Antibody substitutions against an RNA-binding S4 domain protein

The target is an RNA-binding S4 domain protein from Actinomycetaceae, and the sequence shown may be just one domain of it. The site spans a helix, nearby strands and their adjoining loops. The binder is an antibody Fv, made of heavy-chain and light-chain variable domains.

Target sequence: MIEEFDVRLPIQLGQFVKLAGLTETGGQAREVIQEGWVRVNNEINTHRSAKLADGDVVDVRYPNGPRLMARVCEA

Starting design: VH: QVQLVQSGAEVKKPGASVKVSCKASGYTFTWGDMHWVRQAPGQRLEWMGWINLDIGKPRYSQKFQDRVTITRDTSTTTAYMELSSLRSEDTAVYYCALLRPGDGNTVLNIWGQGTMVTVSS VL: DIVMTQSPDSLAVSLGERATINCKSSQSYEGQKILRKLVAWYQQKPGQPPNLLIYWLSTRASGVPDRFSGSGSGTDFTLTISSLQAEDVAVYYCHQVGPGTATFGGGTKVEIK

Here is the predicted structure of the unmutated complex.
Amino acid sequence: MIEEFDVRLPIQLGQFVKLAGLTETGGQAREVIQEGWVRVNNEINTHRSAKLADGDVVDVRYPNGPRLMARVCEA
Amino acid sequence: QVQLVQSGAEVKKPGASVKVSCKASGYTFTWGDMHWVRQAPGQRLEWMGWINLDIGKPRYSQKFQDRVTITRDTSTTTAYMELSSLRSEDTAVYYCALLRPGDGNTVLNIWGQGTMVTVSS
Amino acid sequence: DIVMTQSPDSLAVSLGERATINCKSSQSYEGQKILRKLVAWYQQKPGQPPNLLIYWLSTRASGVPDRFSGSGSGTDFTLTISSLQAEDVAVYYCHQVGPGTATFGGGTKVEIK
Repeated sequence: MIEEFDVRLPIQLGQFVKLAGLTETGGQAREVIQEGWVRVNNEINTHRSAKLADGDVVDVRYPNGPRLMARVCEA
Repeated sequence: QVQLVQSGAEVKKPGASVKVSCKASGYTFTWGDMHWVRQAPGQRLEWMGWINLDIGKPRYSQKFQDRVTITRDTSTTTAYMELSSLRSEDTAVYYCALLRPGDGNTVLNIWGQGTMVTVSS
Repeated sequence: DIVMTQSPDSLAVSLGERATINCKSSQSYEGQKILRKLVAWYQQKPGQPPNLLIYWLSTRASGVPDRFSGSGSGTDFTLTISSLQAEDVAVYYCHQVGPGTATFGGGTKVEIK
């Protein structure tokens, strides 16, 4: 249901959003996060440098577009 | 079901301000941007700005940024657009519109009924 | 801000024939999987708010007939009505969204020839 991504921790929100393909570039990740289009564990997060933990769920919602989700898994 | 109901028509004089409200029913201001779009009679749609309903952050088109203020009140599920220093060319229908993804492969794209603002001497 | 240049301003097409409407954007999101697809098309009839036809570049909204299709890449986007029907007489608008910005094209009035 939610796609899982094996990553080395710690990883920042902006890094994970890009790595998981929820955005394409670091600049895009920053903009999408700062726009308020991203939640971590269903809570709004506008800080691209926020550190993620094993099991965290990142949810990105674009206007007139897709809702994309990914789970952090420690490799 | 989500509905957007806007405040009623207004007649204003040049130099005044107008504040249009947009009340959402069936929606608790989670996940969405509330857009404001105007249309002068017989003219194109113009995007004025939006407000992120979760964080309350507005964004404005460059054309309107010095005269428009967009706000929202989560306790009443109502968004507001205030346009100041009105001119006759501001005579238009003003729409609010909610844009976000829906469930699955759908989108939520809901428009208010429009509010006519007439600016005349 | 994004600038959307829509053409033509008006279009007269015989019933059953193809109508093609173009939009050109000042902002390219080429090379980006998602932002390049935040393009929509709206249909508006007199006295009504716009109705969503196409979103995410090429996806038809619920209830929109198969004759409507959207396409494009880079800065160039197209709405096609493959076989114009009487009920398709309306004004059509393209719309692009990006972080912090949105804009509409100037509109295309479609009439029956």

Residues are numbered sequentially along each chain, not by an antibody numbering scheme. All structures and binding effects described here are inferred by computation, and none has been measured. Each round alters the current lead, initially the starting design, and is judged against it.

1. What does heavy-chain R100->V, in CDR-H3, do?

Result: The modelled interaction is about as strong as before, and the current lead stays. The arginine sits near target R61, another positive charge, whereas valine has no consistent contact with the target. Removing the like-charge pairing brings no evident gain, which suggests that it costs little.

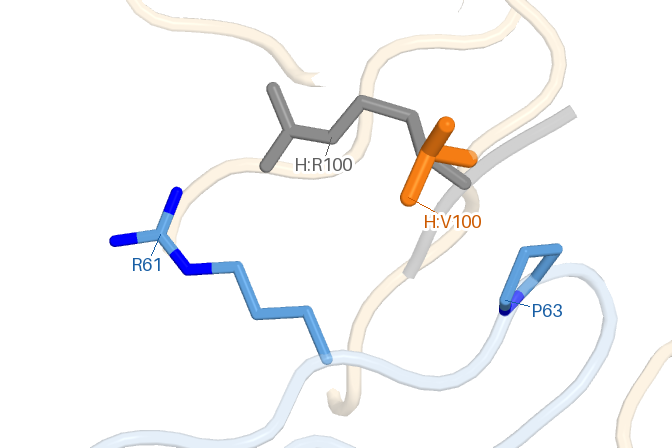
Heavy-chain R100->V is shown with the old side chain in gray, the new one in orange and target R61 and P63 in blue. Each close-up shows one of several predicted models, with close polar atoms joined by dashes; the text goes by what most predictions agree on, which may be fewer bonds.

2. How does heavy-chain N52->Q + R59->I, both in CDR-H2, fare?

Result: The pair is strongly disfavored by the calculation and is dropped. In the current lead, N52 hydrogen-bonds to the backbone of target E35 and G36, while R59 lies against E35 and forms a salt bridge with it. The variant cannot be placed reliably on the target. Glutamine lengthens the amide's reach and isoleucine removes the charge, but this round cannot separate their effects.

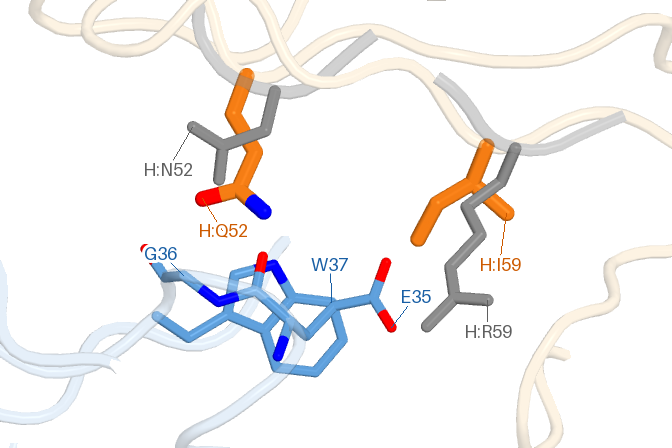
Heavy-chain N52->Q + R59->I is overlaid on the earlier pose, with target E35, G36 and W37.

3. What follows from light-chain G100->I, in CDR-L3?

Result: The variant is less likely to bind, by the model, so glycine stays. The glycine backbone hydrogen-bonds to target E35, which isoleucine only grazes. Heavy-chain W31, D33 and W50 also lose interactions with target R39, W37 and E35, respectively, although light-chain K33 gains a backbone hydrogen bond to target E24. A bulky side chain here probably unsettles the surrounding fit.

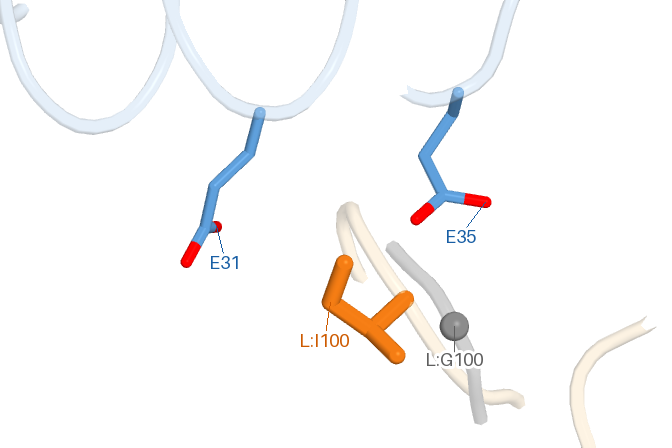
Light-chain G100->I is shown with target E31 and E35.

4. What is the effect of heavy-chain W31->N, in CDR-H1?

Result: The calculation has no clear preference, and the current lead stands. Tryptophan spreads over target W37, V38, R39, D59 and R61, while asparagine rests against R61 and hydrogen-bonds to it. Elsewhere, light-chain Q32 and K33 gain backbone hydrogen bonds to target E24, and heavy-chain P101 loses contact with target Y62. The new polar contacts may offset the lost surface.

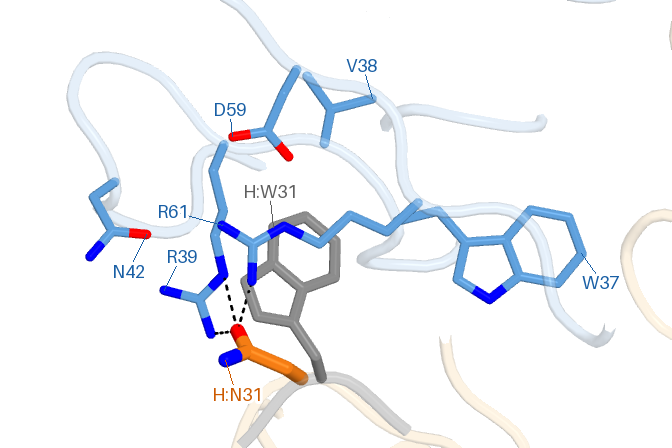
Heavy-chain W31->N is shown with target W37, V38, R39, D59 and R61.

5. What happens with heavy-chain R59->L, in CDR-H2?

Result: The modelled interaction gets much weaker, and the substitution is discarded. Leucine can mimic the hydrocarbon part of arginine but cannot form its salt bridge with target E35. No dependable binding geometry emerges, which suggests that the charge pairing helps to hold the complex in place.

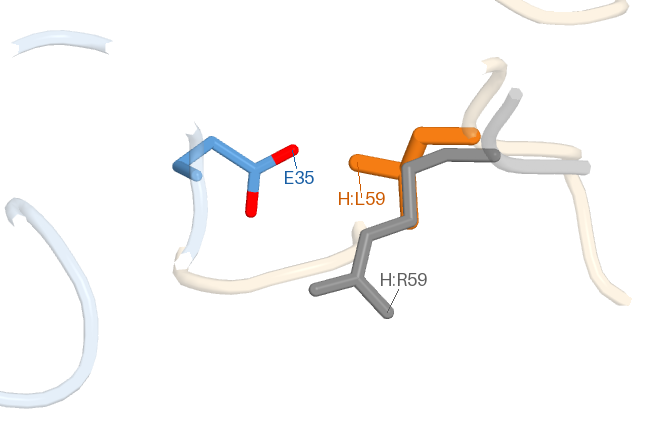
Heavy-chain R59->L is overlaid on the earlier pose, with target E35.

6. How does light-chain P99->Q, in CDR-L3, compare?

Result: The calculation disfavors it, so proline stays. Proline rests against target E31, whereas glutamine hardly meets it. Packing is also lost between heavy-chain W50 and target E35, and between light-chain I34 and L35 and target P66 and Y62. Proline's rigid ring may keep the loop shaped to the target helix.

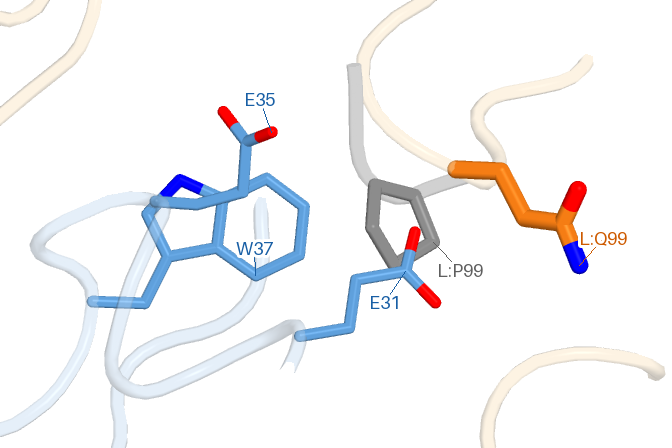
Light-chain P99->Q is shown with target E31, E35 and W37.

7. What does light-chain G100->L, in CDR-L3, do?

Result: By the model, this variant is far less likely to bind, and it is set aside. Glycine supplies a backbone hydrogen bond to target E35, but with leucine the placement is too uncertain to assign contacts. Together with isoleucine in round 3, this suggests either little room or a backbone conformation that suits glycine.

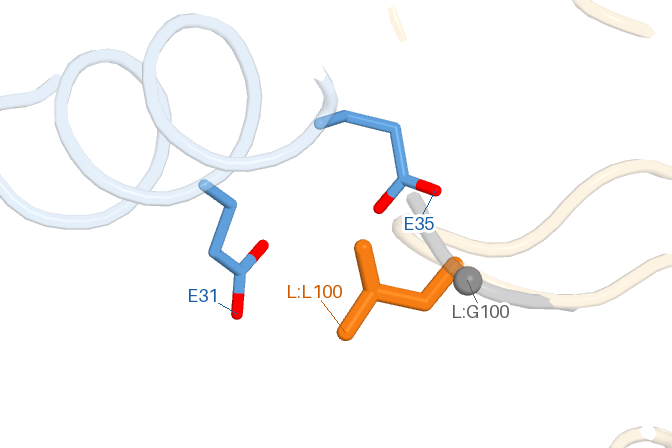
Light-chain G100->L is overlaid on the earlier pose, with target E31 and E35.

8. What comes of heavy-chain R59->V, in CDR-H2?

Result: It is heavily disfavored by the calculation, and arginine is retained. Short, uncharged valine offers nothing to the carboxylate of target E35, and the model finds no convincing arrangement of the complex. As with leucine, the missing salt bridge is the likely cause.

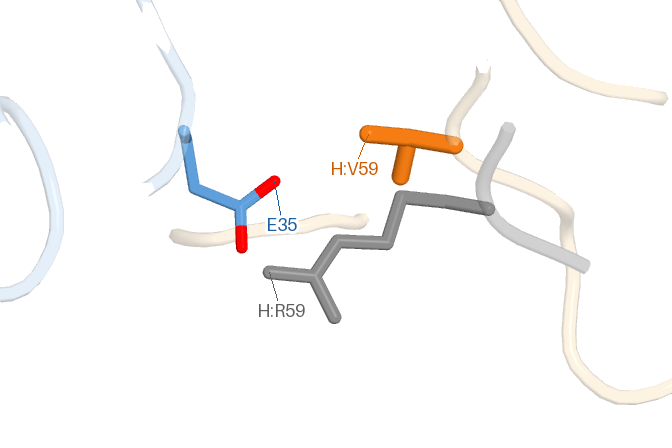
Heavy-chain R59->V is shown with target E35.

9. How does heavy-chain W31->F, in CDR-H1, fare?

Result: The variant is about as likely to bind, by the model, and is not carried forward. Of tryptophan's broad patch, phenylalanine keeps only target R39, and light-chain I34 slips off target P66. With asparagine also tolerated, the large indole ring appears dispensable.

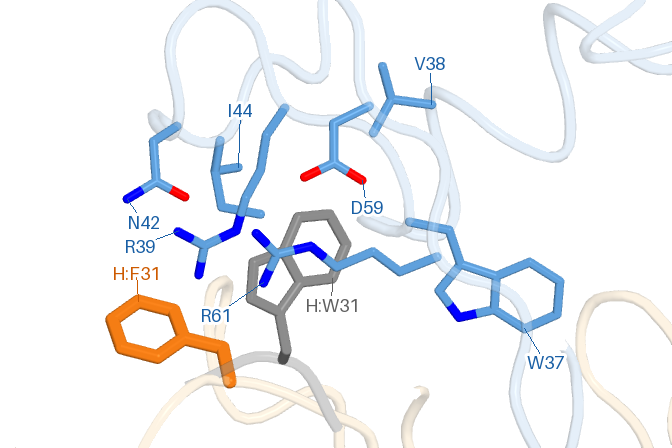
Heavy-chain W31->F is shown with target W37, V38, R39, D59 and R61.

10. What is the effect of heavy-chain W50->H, in CDR-H2?

Result: The modelled interaction is essentially unchanged, so the current lead remains. Tryptophan hydrogen-bonds to target E35 and lies against both E35 and W37. Histidine gives up the packing but keeps the hydrogen bond. Both rings can offer an NH donor, which may matter more here than ring size.

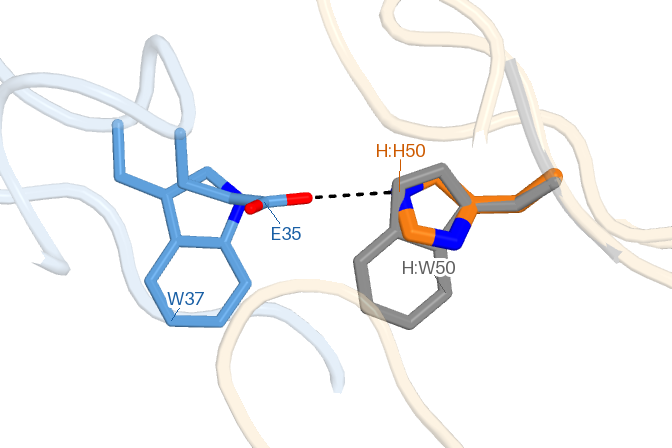
Heavy-chain W50->H is shown with target E35 and W37.

11. What follows from heavy-chain I55->P, in CDR-H2?

Result: The modelled interaction gets weaker, and isoleucine stays. Isoleucine leans on target T46, while the proline variant has no trustworthy placement. Proline restricts the backbone and lacks an amide hydrogen, so it may distort the loop as well as shorten the side chain's reach.

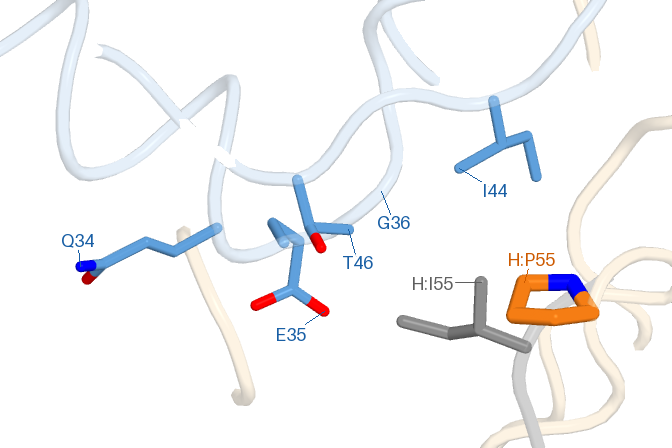
Heavy-chain I55->P is shown with target Q34, E35, G36, I44 and T46.

12. What happens with heavy-chain R59->Y + light-chain P99->E, in CDR-H2 and CDR-L3?

Result: Binding becomes far less likely, by the model, and neither substitution is kept. The original residues meet target E35 and E31, respectively, and the variant's contacts cannot be established. Removing a positive charge and adding a negative one plausibly suits this acidic helix poorly, though each substitution's share is unknown.

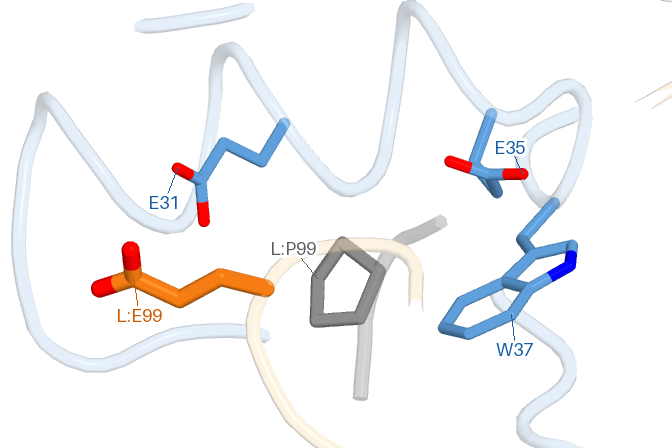
Light-chain P99->E is overlaid on the earlier pose, with target E31, E35 and W37.

13. How does heavy-chain T30->I + D33->Y, both in CDR-H1, compare?

Result: The calculation strongly disfavors the pair, and it is dropped. T30 only brushes target R39, while D33 hydrogen-bonds to target W37. The variant settles into no reliable position. Replacing a small hydrogen-bond acceptor with a large ring could disrupt the fit at target W37, but the isoleucine may also contribute.

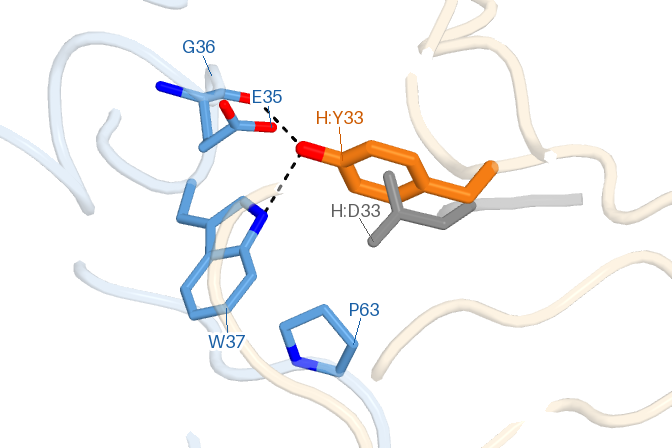
Heavy-chain D33->Y is shown with target E35, G36, W37 and P63.

14. What comes of heavy-chain L99->Y + light-chain Q32->G, in CDR-H3 and CDR-L1?

Result: The pair is favored by the calculation and becomes the current lead. Leucine contacts target N64, and the larger tyrosine covers both P63 and N64. Glycine gives up glutamine's contact with target Q28 and only skims E24. Nearby, light-chain K33 gains a backbone hydrogen bond to target E24, light-chain I34 trades target P66 for T23, and heavy-chain V107 meets target G65. Broader aromatic packing, a more pliable CDR-L1 or both could be responsible.

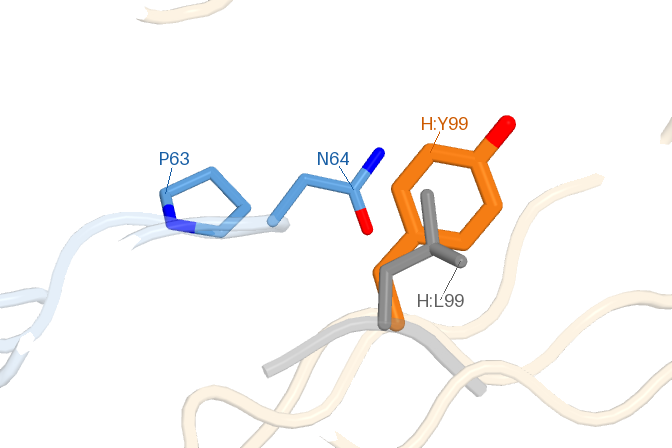
Heavy-chain L99->Y is shown with target P63 and N64.

15. What does heavy-chain G102->S, in CDR-H3, do?

Result: The modelled interaction gets stronger, and serine joins the current lead. Glycine scarcely reaches target R67, whereas serine forms a backbone-to-backbone hydrogen bond with target G65. Heavy-chain R100 gains a similar bond with target N64, and heavy-chain L108 moves against N64 as its neighbor V107 leaves N64 and G65. Being less flexible than glycine, serine may steady a conformation that pairs the two backbones.

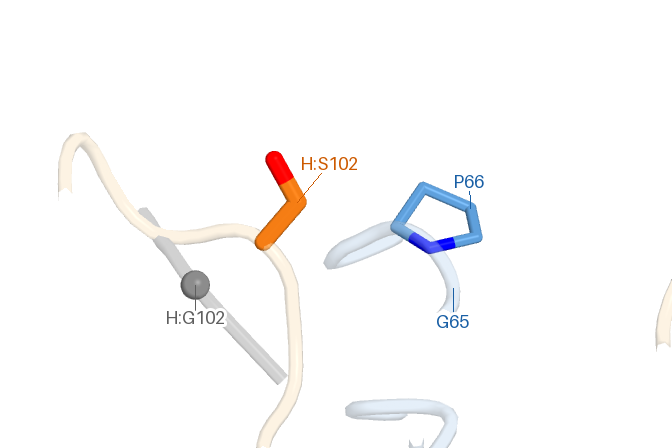
Heavy-chain G102->S is shown with target G65 and P66.

16. How does light-chain R36->G, in CDR-L1, fare?

Result: The variant is far more likely to bind, by the model, and takes over as the current lead. Neither residue makes a lasting contact with the target. Light-chain E30 gains packing against target T25, while light-chain W56 loses contact with target Y62. These small shifts do not explain so large a gain, although an indirect effect on loop shape is possible.

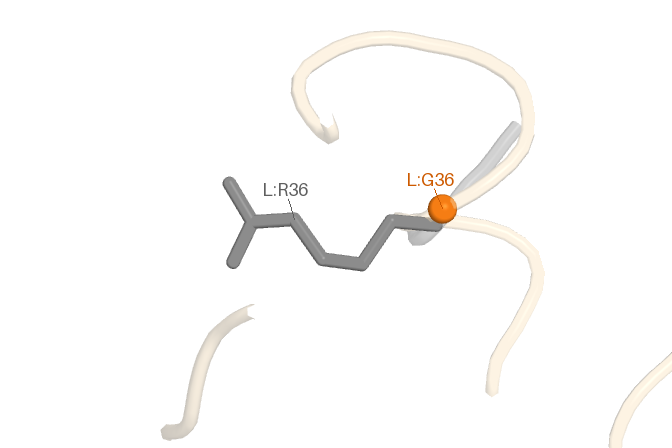
Light-chain R36->G is shown, with no target residue near enough to be drawn.

17. What is the effect of heavy-chain N52->D, in CDR-H2?

Result: The modelled interaction weakens sharply, so asparagine stays. Its amide hydrogen-bonds to the backbone of target E35 and G36, while the aspartate variant cannot be positioned with any certainty. Aspartate is similar in size, but it lacks the amide donor and brings a negative charge near E35. Either change could account for the loss.

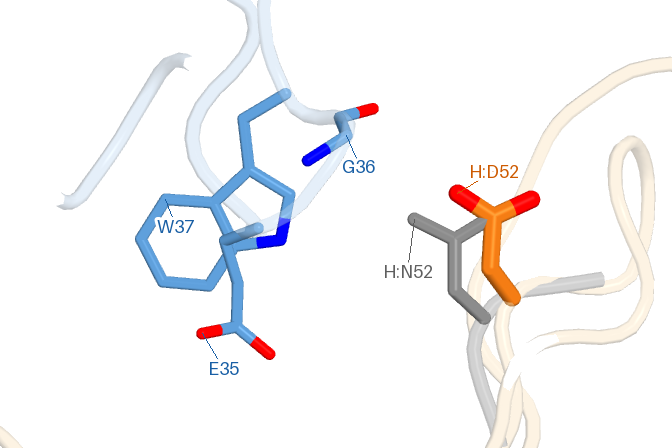
Heavy-chain N52->D is overlaid on the earlier pose, with target E35, G36 and W37.

18. What follows from light-chain G31->Y, in CDR-L1?

Result: This substitution is strongly disfavored by the calculation and is not kept. Both residues make only glancing contact with target E24. Light-chain I34 gains contact with target L22, but light-chain E30 loses the packing against target T25 that appears in round 16. The contacts explain little, and the loop may need glycine's backbone freedom here.

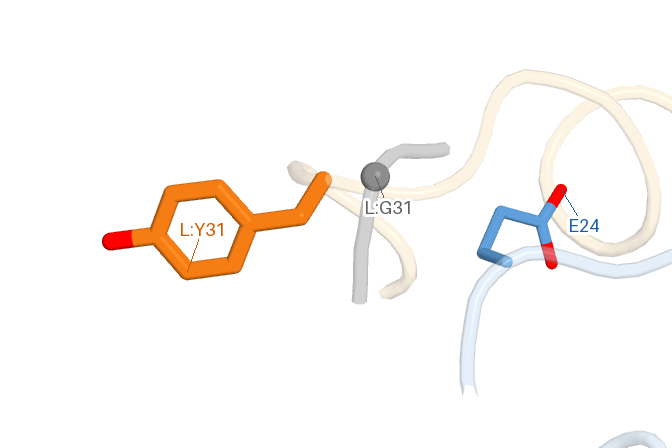
Light-chain G31->Y is shown with target E24.

The best design overall comes from round 16 and carries heavy-chain L99->Y + G102->S and light-chain Q32->G + R36->G. By the model, it is far more likely to bind than the starting design, and its interface is predicted with confidence.

Final design: VH: QVQLVQSGAEVKKPGASVKVSCKASGYTFTWGDMHWVRQAPGQRLEWMGWINLDIGKPRYSQKFQDRVTITRDTSTTTAYMELSSLRSEDTAVYYCALYRPSDGNTVLNIWGQGTMVTVSS VL: DIVMTQSPDSLAVSLGERATINCKSSQSYEGGKILGKLVAWYQQKPGQPPNLLIYWLSTRASGVPDRFSGSGSGTDFTLTISSLQAEDVAVYYCHQVGPGTATFGGGTKVEIK

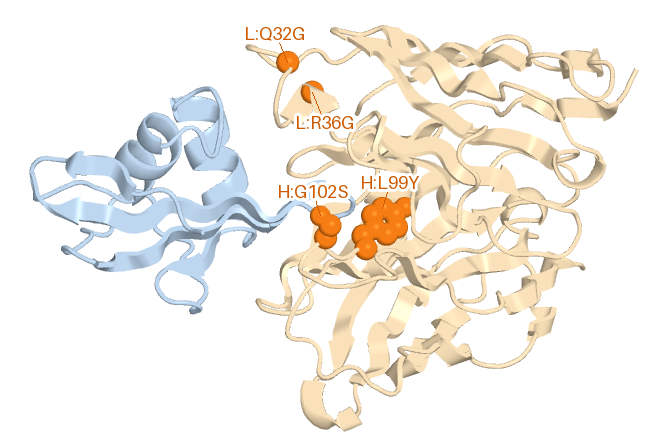
The whole final complex is shown with the target in pale blue, the binder in pale orange and side chains that differ from the start as orange spheres.

What does this target want from a binder? Around target E35, the predictions favor a long, positive side chain at heavy-chain 59, a short neutral amide at heavy-chain 52 and a hydrogen-bonding ring, tryptophan or histidine, at heavy-chain 50. They also favor keeping light-chain P99 and G100 against the helix and heavy-chain I55 against target T46. Heavy-chain D33 may matter at target W37, though it is changed only as part of a pair.

Along target P63 to G65, the predictions favor serine at heavy-chain 102, which pairs with the target backbone. Tyrosine at heavy-chain 99 and glycine at light-chain 32 are favored together. In CDR-L1, which meets target T23 to T25, glycine is also preferred at light-chain 31 and 36. Heavy-chain 31 and 100 tolerate the substitutions tried.

The predictions argue against aliphatic replacements for heavy-chain R59, a negative charge at heavy-chain 52, proline at heavy-chain 55, glutamine at light-chain 99, and bulky side chains at light-chain 31 or 100.